The starting design was a 124-residue nanobody (VHH) that sat with all three CDR loops against its target, a DUF4258 domain-containing protein from Actinomycetes. All structures and binding outcomes described here were computed rather than measured.

Target sequence: MAQFLFVRRIRFTQSARKHRIGTARVLAVIRGQPPRIVPPPGPGLDEQWHWLGVDDRGLELEVIAVLTEKYLLVIHAMPTAFRRNEP

Starting nanobody sequence: QVQLVESVGGLVQPGDSLRLSCAASGPNFRAYTMAWFRQVPGKEREFVSHIDVFGETNYADSVEGRFTISRDSAKRTVYLQMNTLAPEDTAAYYCAAALLFVPDPGEPDEYASWGQGTLVTVSS

Predicted complex (target, then binder):
């Protein structure tokens, strides 16, 4: 019950919905460990909060969000198994 | 793994004001919800106030209107401004922290990190 109050504070960009990772799975990751906070990528942009952690199904996700004044805006949520392999 | 250290409390008169601070060490201060609790010997720890990661505040009824919680991320510090102090405010005051959000801000078990406490005495 109490977790539902914070869910109203989580929003997803359209791109963050690409892999169909729902709020409950994201919540499990972001509650499970502190983020790595990355400085703003440019002027006028917000710092990005990065999580790499296991969701409630036991699968590892990468979650990236921006903290706004009123909500946590998830801009990326993807299973790490879907990452591009880089040379 | 955030470590919390409260400022020195004090002995004050009824009607006085006092400001407590709690310095946090460790990474990612902005990712923590911060709270103040207090405890009178022989009684359970009592919620005083909290401030979440969005800057929203919540207060126990007994202190609302008299106490103000705030935070300064640059200094990695949370404050409790206590005005119009009364003898019933006498307690050990504890700073507490929880990662990101707290479903029940009044529940001490929701907070993983605690300061050592600082005594505030309000005497006549």
């Amino acid at each position: 019950m109490a977790q539902f109050l914070f869910v109203r504070r989580i929003r997803f960009t359209q791109s963050a919905r690409k892999h169909r990772i729902g709020t409950a799975r994201v919540l499990a990751v972001i509650r499970g460990q502190p983020p790595r906070i990355v400085p703003p990528p440019g002027p006028g942009l917000d710092e990005q909060w990065h999580w790499l952690g296991v969701d409630d199904r036991g699968l590892e996700l990468e979650v990236i969000a921006v903290l706004t004044e009123k909500y946590l805006l998830v801009i990326h949520a993807m299973p790490t198994a879907f990452r591009r392999n880089e040379p | 793994q955030v470590q919390l250290v409260e400022s020195v409390g004090g002995l004050v008169q009824p009607g006085d004001s006092l400001r407590l601070s709690c310095a946090a060490s460790g990474p990612n201060f902005r990712a923590y919800t911060m709270a103040w609790f207090r405890q009178v010997p022989g009684k359970e720890r009592e919620f005083v106030s909290h401030i979440d990661v969005f800057g929203e505040t919540n207060y126990a009824d007994s202190v609302e209107g008299r106490f103000t919680i705030s935070r300064d991320s640059a200094k990695r510090t949370v404050y409790l401004q206590m005005n119009t102090l009364a003898p019933e405010d006498t307690a050990a005051y504890y700073c507490a922290a929880a990662l990101l959000f707290v479903p029940d801000p009044g529940e001490p078990d929701e907070y993983a990190s605690w300061g050592q406490g600082t005594l505030v005495t309000v005497s006549s």

Residues are numbered sequentially along each chain, not by an antibody scheme. In CDR1, N28 hydrogen-bonded to the backbone of target P35 and touched target I37, R30 formed a salt bridge with target E47, and A31 rested on target P35 and W49. In CDR2, F54 lay against target R9, L67, K70 and Y71, and E56 paired with target R9. In CDR3, L99 met target Q33 and P34, L100 met target F6, I30 and W49, F101 met target F6 and L27, and P103 touched target A2. Each round was compared with the incumbent, the best design up to that point.

In round 1, E56D appeared beneficial to predicted binding. The shorter CDR2 acid kept the salt bridge with target R9, while F101 gained contact with target Q3 and P103 left target A2. Aspartate may hold the same charge pair with less side-chain freedom to lose. The variant became the incumbent.

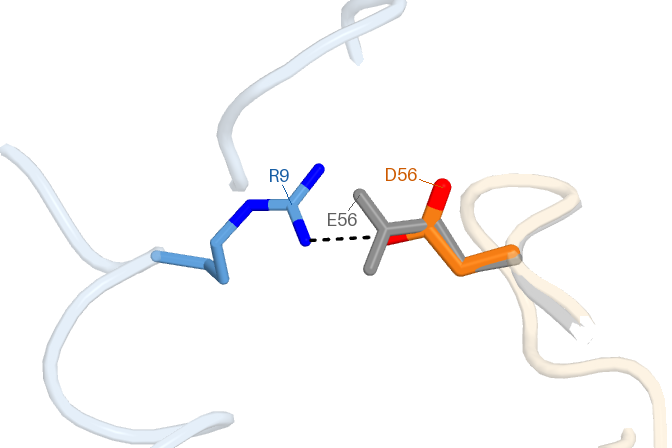
Binder E56D beside target R9, with the old side chain in gray, the new one in orange and the target in blue. Each close-up shows one of several predicted models, with close polar atoms joined by dashes; the description keeps to bonds found in a majority of the models.

In round 2, the A31G, F54V and F101A variant was predicted to bind far worse and was discarded. It could not be placed reliably on the target. The substitutions removed the methyl group resting on target P35 and W49 and both aromatic rings flanking target F6. Lost nonpolar surface was a likely cause, although the three effects could not be separated.

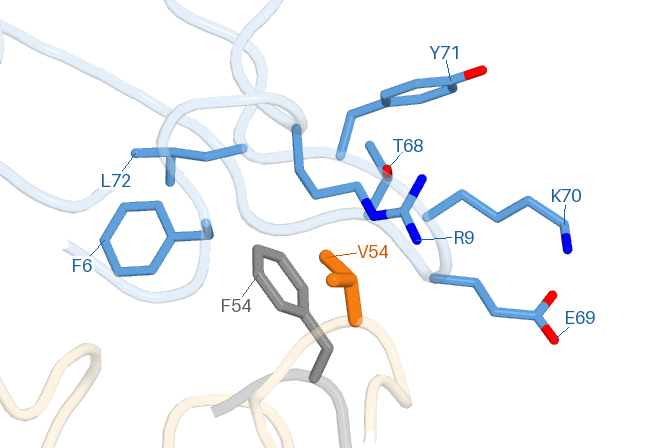
Binder F54V with target F6, R9 and the T68 to L72 segment.

When R30K, V53I and L99N were introduced in round 3, predicted binding improved. K30 preserved the salt bridge with target E47 and the contact with target W49. In CDR2, I53 settled against target F6 and L67, which valine had only grazed. N99 exchanged leucine's nonpolar contacts for hydrogen bonds to the backbone of target I30 and Q33. Closer packing or the new bonds may have helped, and all three substitutions were carried forward.

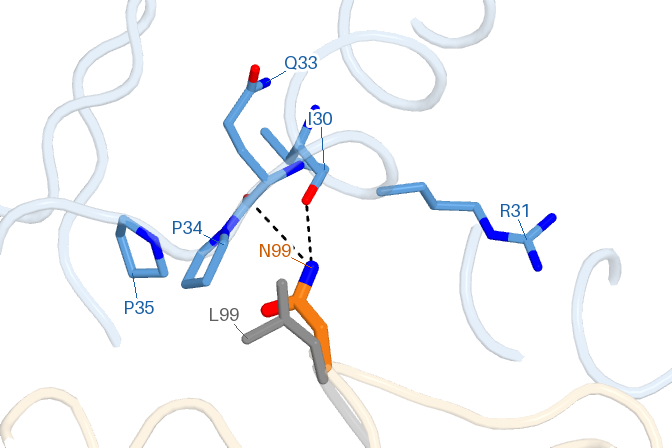
Binder L99N with target I30, R31, Q33, P34 and P35.

In round 4, the binder with N28R, K30R and P103L was expected to bind less avidly than the incumbent, which was retained. R28 still bonded to the backbone of target P35 and also touched target P34, while R30 kept the salt bridge with target E47. L103 reached target Q3 but lacked the backbone hydrogen bond that proline had by then formed with target A2, one possible source of the decline.

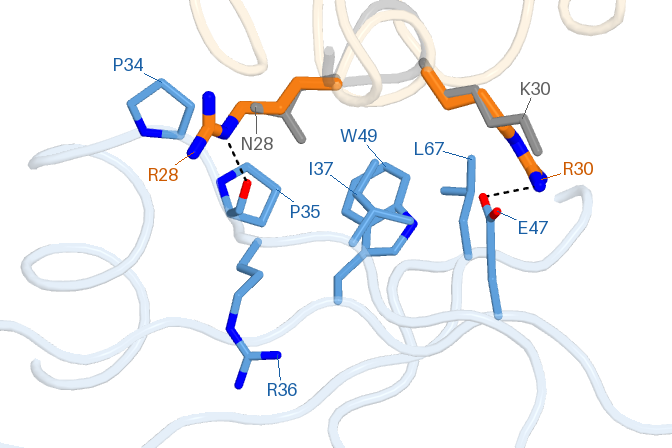
Binder K30R and N28R with target P34 to I37, E47 and W49.

Incorporating F54L, D56F and F101V in round 5 reduced predicted affinity sharply, and none was kept. L54 no longer reached target K70, and V101 lost target A2 and Q3. F56 lay against target R9 but could not pair with its charge. Smaller side chains at the two aromatic sites and the missing salt bridge could each have contributed.

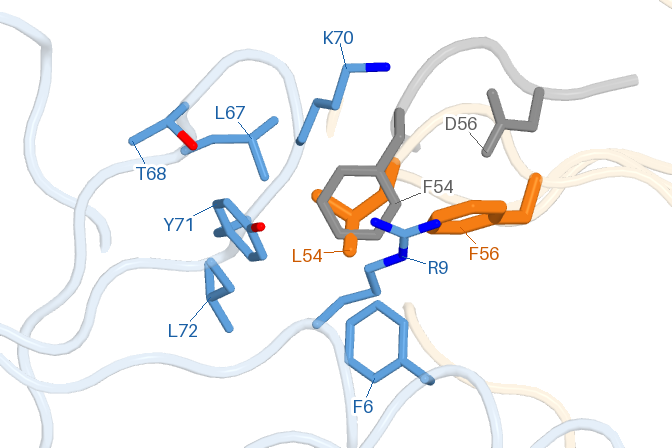
Binder F54L and D56F with target F6, R9, L67, K70 and Y71.

All told, the N28E, A31S and D52P variant of round 6 bound far more weakly in the model and was set aside. E28 moved its hydrogen bond from the backbone of target P35 to that of I37, and S31 brought a polar hydroxyl to target P35 and W49. P52 lost aspartate's marginal contact with target R9. Proline may also have strained CDR2, but the contacts singled out no cause.

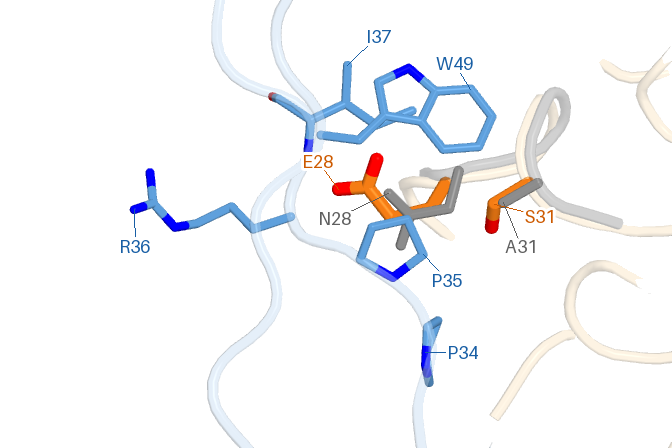
Binder N28E and A31S with target P34 to I37 and W49.

In round 7, N58T appeared inconsequential for predicted binding. Neither residue at this CDR2 position made sustained contact with the target, which probably explained the tolerance. The incumbent kept N58.

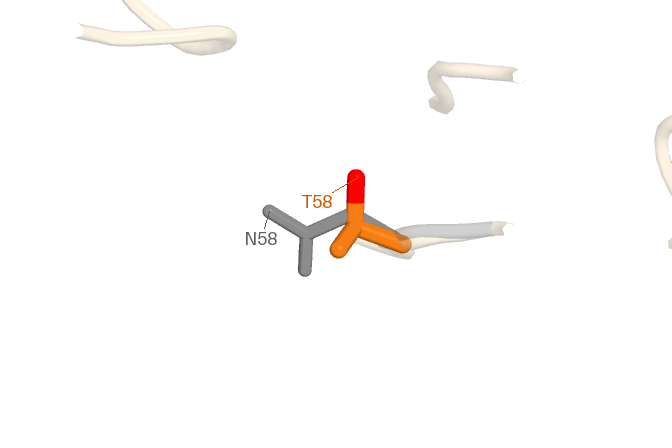
Binder N58T, with no target residue close enough to be drawn.

In round 8, the A31V, D56E and F101L variant was predicted to bind far worse and was dropped. V31 still met target P35 and W49, and E56 still paired with target R9, although this reversed the favorable change of round 1. L101 retained only target F6, losing A2, Q3, L27 and R31, and I53 and F54 withdrew from target F6. The missing ring was a plausible contributor.

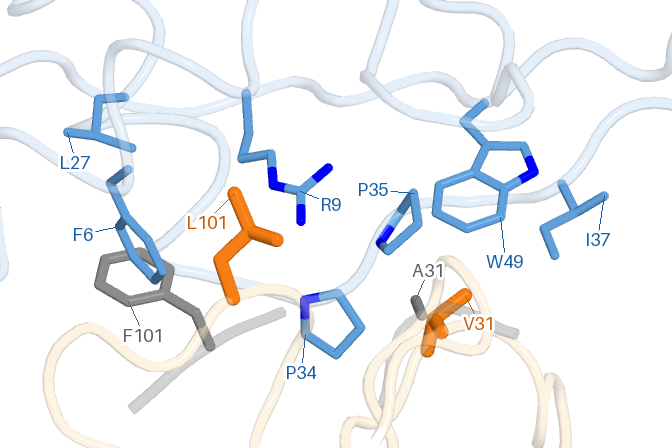
Binder F101L and A31V with target F6, L27, P35 and W49.

When K30I, F54D and L100I were introduced in round 9, predicted binding declined steeply, and the incumbent stood. No dependable binding mode emerged. The substitutions removed the charge that paired with target E47, put an acid in place of the ring against target L67 and Y71, and altered the branching of the side chain facing target I30. Their individual costs were unresolved.

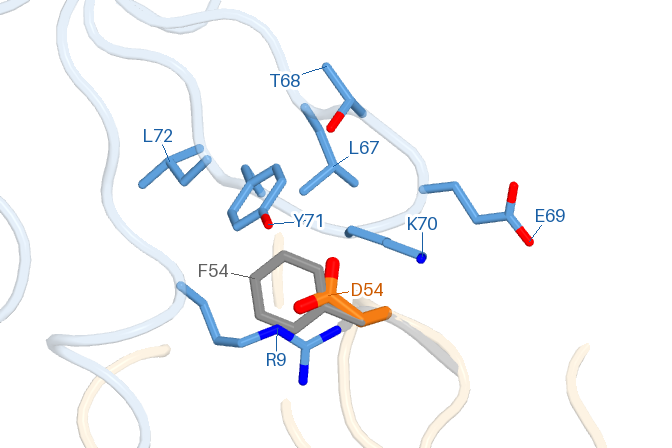
Binder F54D, laid onto the earlier design's pose, with target R9 and L67 to L72.

In round 10, the binder with N99F was expected to bind far less avidly than the incumbent and was not retained. The ring lay across target Q33, P34 and P35 but could not reproduce asparagine's hydrogen bonds. In CDR1, N28 lost its bond to target P35, and A31 lost contact with the same proline. The bulky ring may have crowded CDR1 away from this target loop.

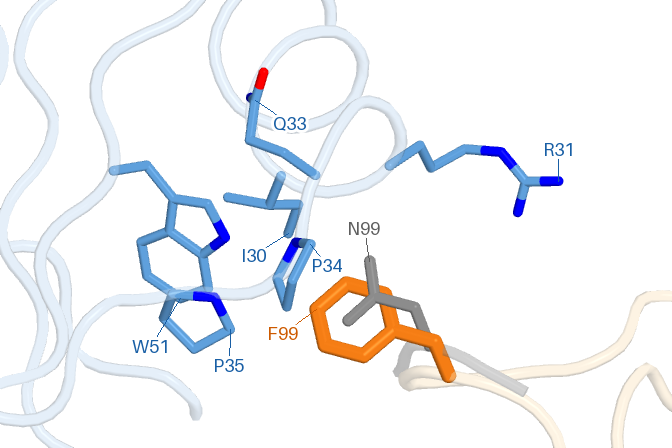
Binder N99F with target I30, R31, Q33, P34 and P35.

Incorporating L100N in round 11 greatly reduced predicted affinity, so L100 remained. Asparagine stayed against target I30 and hydrogen-bonded to its backbone, but N99 lost its own bond there, and I53 and F54 lost target F6. The bond had effectively changed hands, probably at the cost of burying a polar amide in a hydrophobic site.

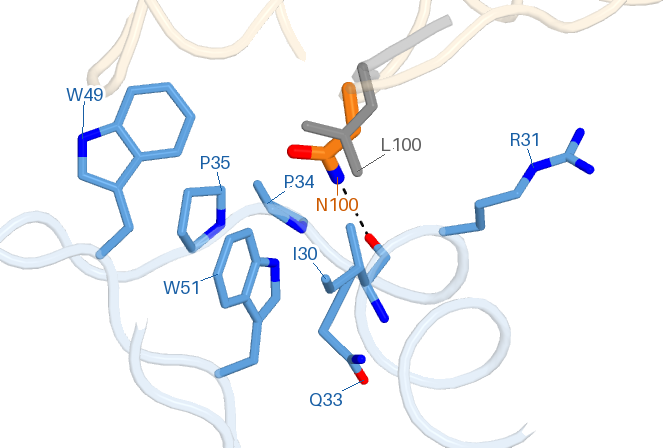
Binder L100N with target I30, R31, W49 and W51.

All told, the A31F, F101I and D104A variant of round 12 bound far more weakly in the model and was discarded. The binder shifted on the target. F31 still met target P35 and W49, but N28 lost its bond to target P35 and K30 left target W49, suggesting crowding in CDR1. I101 kept target F6 and L27, reached I10 and bonded through its backbone to target R31. Position 104 remained peripheral. No single substitution could be blamed.

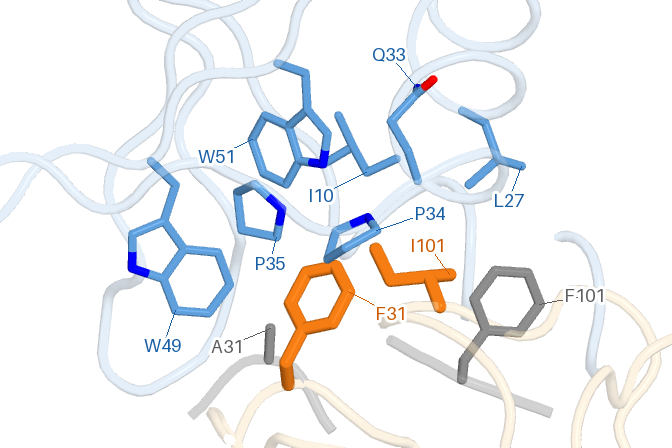
Binder F101I and A31F with target I10, L27, P35 and W49.

In round 13, I53R, F54G and L100Y together appeared severely detrimental to predicted binding and were rejected. The model found no convincing arrangement of the complex. A charge had replaced the isoleucine against target F6 and L67, the neighboring ring was gone, and a larger side chain occupied the position that had faced target I30. Any of these could have disrupted the hydrophobic packing.

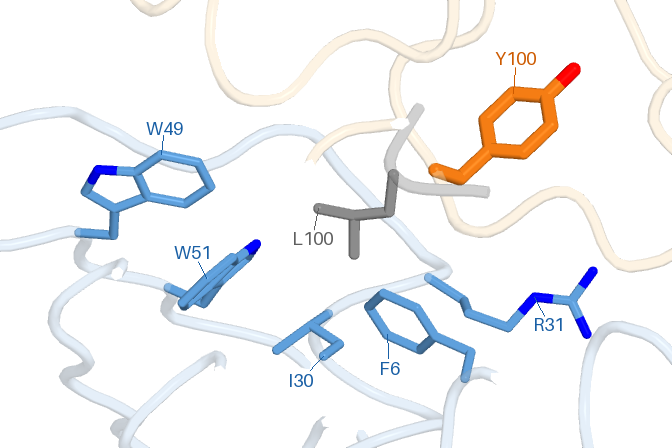
Binder L100Y, laid onto the earlier design's pose, with target F6, I30, R31, W49 and W51.

In round 14, the N28T, L100P and A112V variant was predicted to bind better and became the incumbent. T28 gave up the hydrogen bond to target P35 and only skimmed that loop, while position 112 in CDR3 stayed clear of the target. P100 kept the contact with target I30, and the backbones of N99 and P100 now bonded to target R31, although N99 lost its bond to target I30. I53 exchanged target F6 for W49. Proline may have held CDR3 in a favorable shape, but its effect was not isolated.

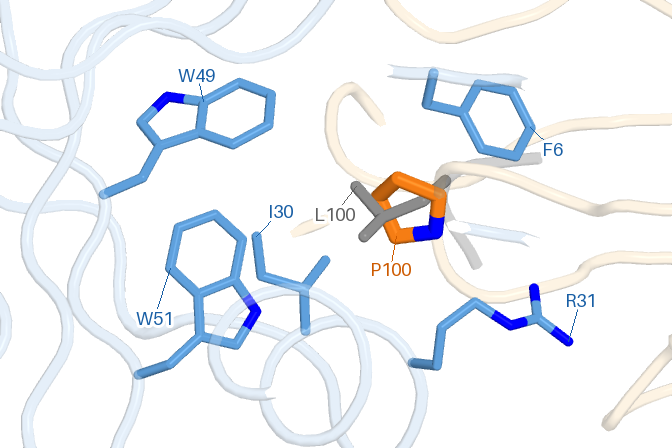
Binder L100P with target F6, I30, R31, W49 and W51.

When Y32E was introduced in round 15, predicted binding fell markedly, and Y32 was kept. This CDR1 tyrosine had only brushed target P34, and glutamate made no lasting contact. Yet I53 lost target L67, and the backbones of N99 and P100 lost their bonds to target R31. The tyrosine may therefore have supported the neighboring binder loops.

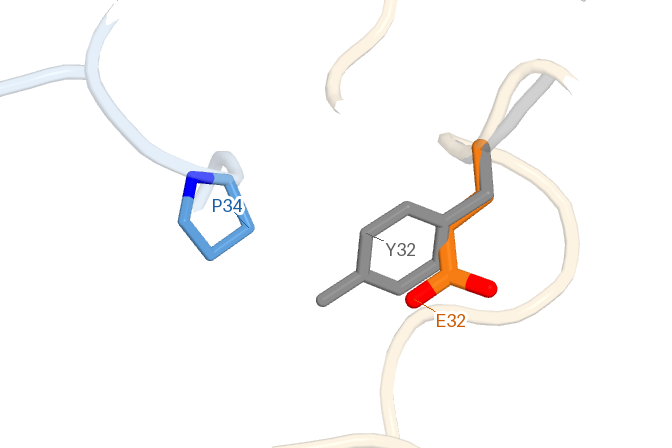
Binder Y32E beside target P34.

In round 16, the binder with F101Q was expected to bind much less avidly than the incumbent, which stood. F101 had by then nestled among target F6, I10, L27, I30 and L72. Glutamine lost I10 and L72 while gaining R31, and the N99 and P100 backbone bonds to target R31 disappeared. A flexible, polar side chain was presumably a poor match for this hydrophobic pocket.

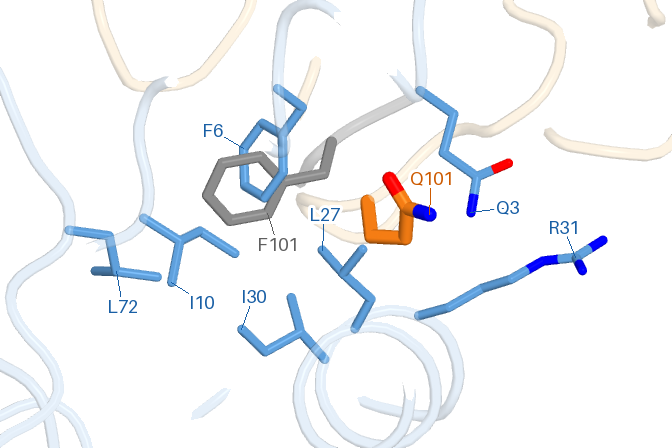
Binder F101Q with target F6, I10, L27, I30, R31 and L72.

Incorporating F101R in round 17 reduced predicted affinity substantially, and F101 again remained. Arginine touched target F6, L27, I30 and R31 but missed I10 and L72. The binder shifted, with I53 leaving target L67 and F54 leaving target K70. A positive charge in a nonpolar pocket, close to target R31, was probably unfavorable.

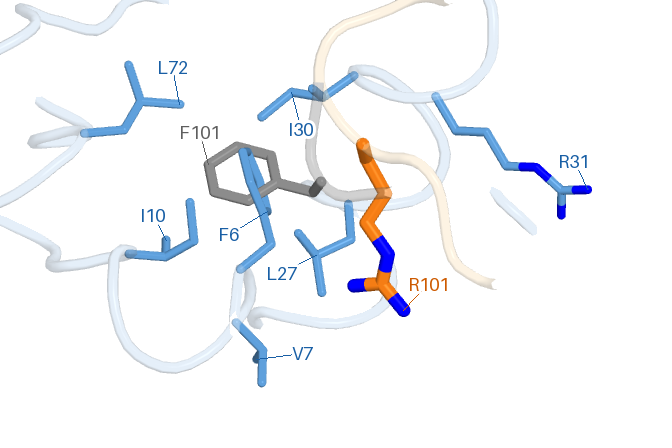
Binder F101R with target F6, I10, L27, I30, R31 and L72.

All told, the N99L variant of round 18 bound about as strongly in the model, and N99 was retained. Leucine kept the main-chain bond to target R31 and lost the side-chain one, but extended its contacts to target G32 and P34. Added packing apparently offset the lost bond, so the cost of phenylalanine in round 10 more likely reflected bulk than hydrophobicity.

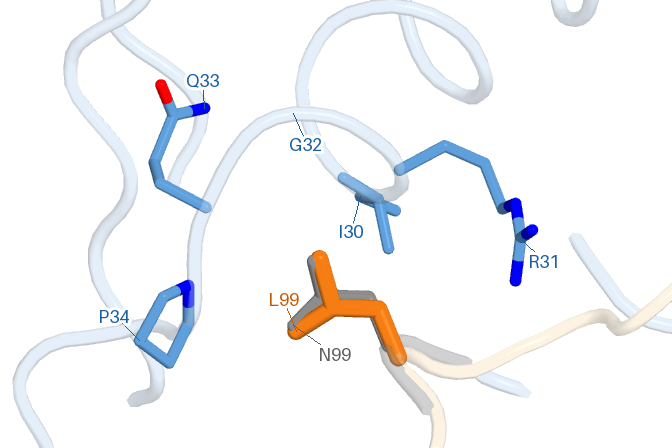
Binder N99L with target I30 to P34.

In round 19, F54D appeared highly detrimental to predicted binding and was not adopted. D54 formed a salt bridge with target R9, as did D52, but the ring's contacts with target L67, K70 and Y71 vanished. F101 lost target I30, and the CDR3 backbone bonds to target R31 broke. Extra charge pairing evidently could not replace the aromatic packing.

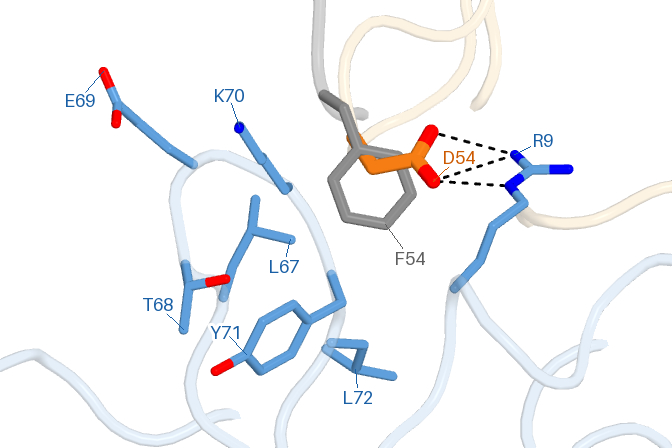
Binder F54D with target R9 and L67 to L72.

The best design overall was that of round 14, which carried N28T, R30K, V53I, E56D, L99N, L100P and A112V. It was predicted to bind far better than the starting nanobody, through a confidently modelled interface that also included a salt bridge between CDR3 E110 and target R31.

Final nanobody sequence: QVQLVESVGGLVQPGDSLRLSCAASGPTFKAYTMAWFRQVPGKEREFVSHIDIFGDTNYADSVEGRFTISRDSAKRTVYLQMNTLAPEDTAAYYCAAANPFVPDPGEPDEYVSWGQGTLVTVSS

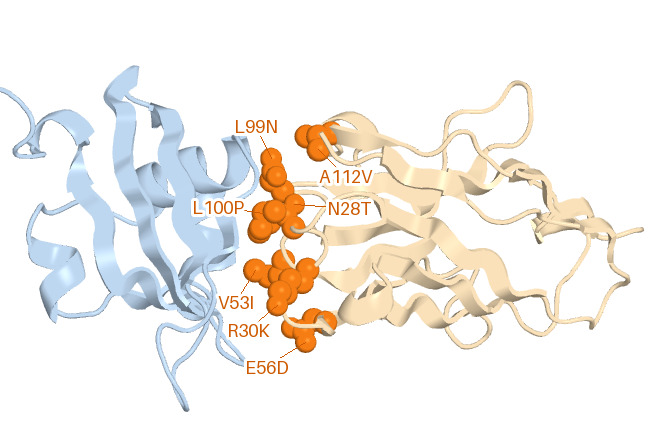
The final complex, with the target in pale blue, the binder in pale orange and the side chains that differ from the start as orange spheres.

Against this target, the predictions favored two phenylalanine anchors: F101 in the pocket of target F6, I10, L27, I30 and L72, and F54 against target R9, L67, K70 and Y71. Polar or charged replacements were costly on their own, and smaller nonpolar ones occurred only in combinations that fared poorly. Around these anchors, the favored design placed complementary charges, with D56 facing target R9, K30 facing target E47 and E110 facing target R31, and a hydrophobic I53 against target W49 and L67.

The predictions also favored a nonpolar residue at binder position 100, leucine or proline, against target I30, and a medium-sized asparagine or leucine at 99. Y32 was worth preserving despite its slight contact, and alanine remained the safest choice at 31, although its alternatives were never tested alone. The changes to avoid were polar groups in the hydrophobic sites, a bulky ring at 99, an acid at 32, and giving up aromatic packing for another salt bridge.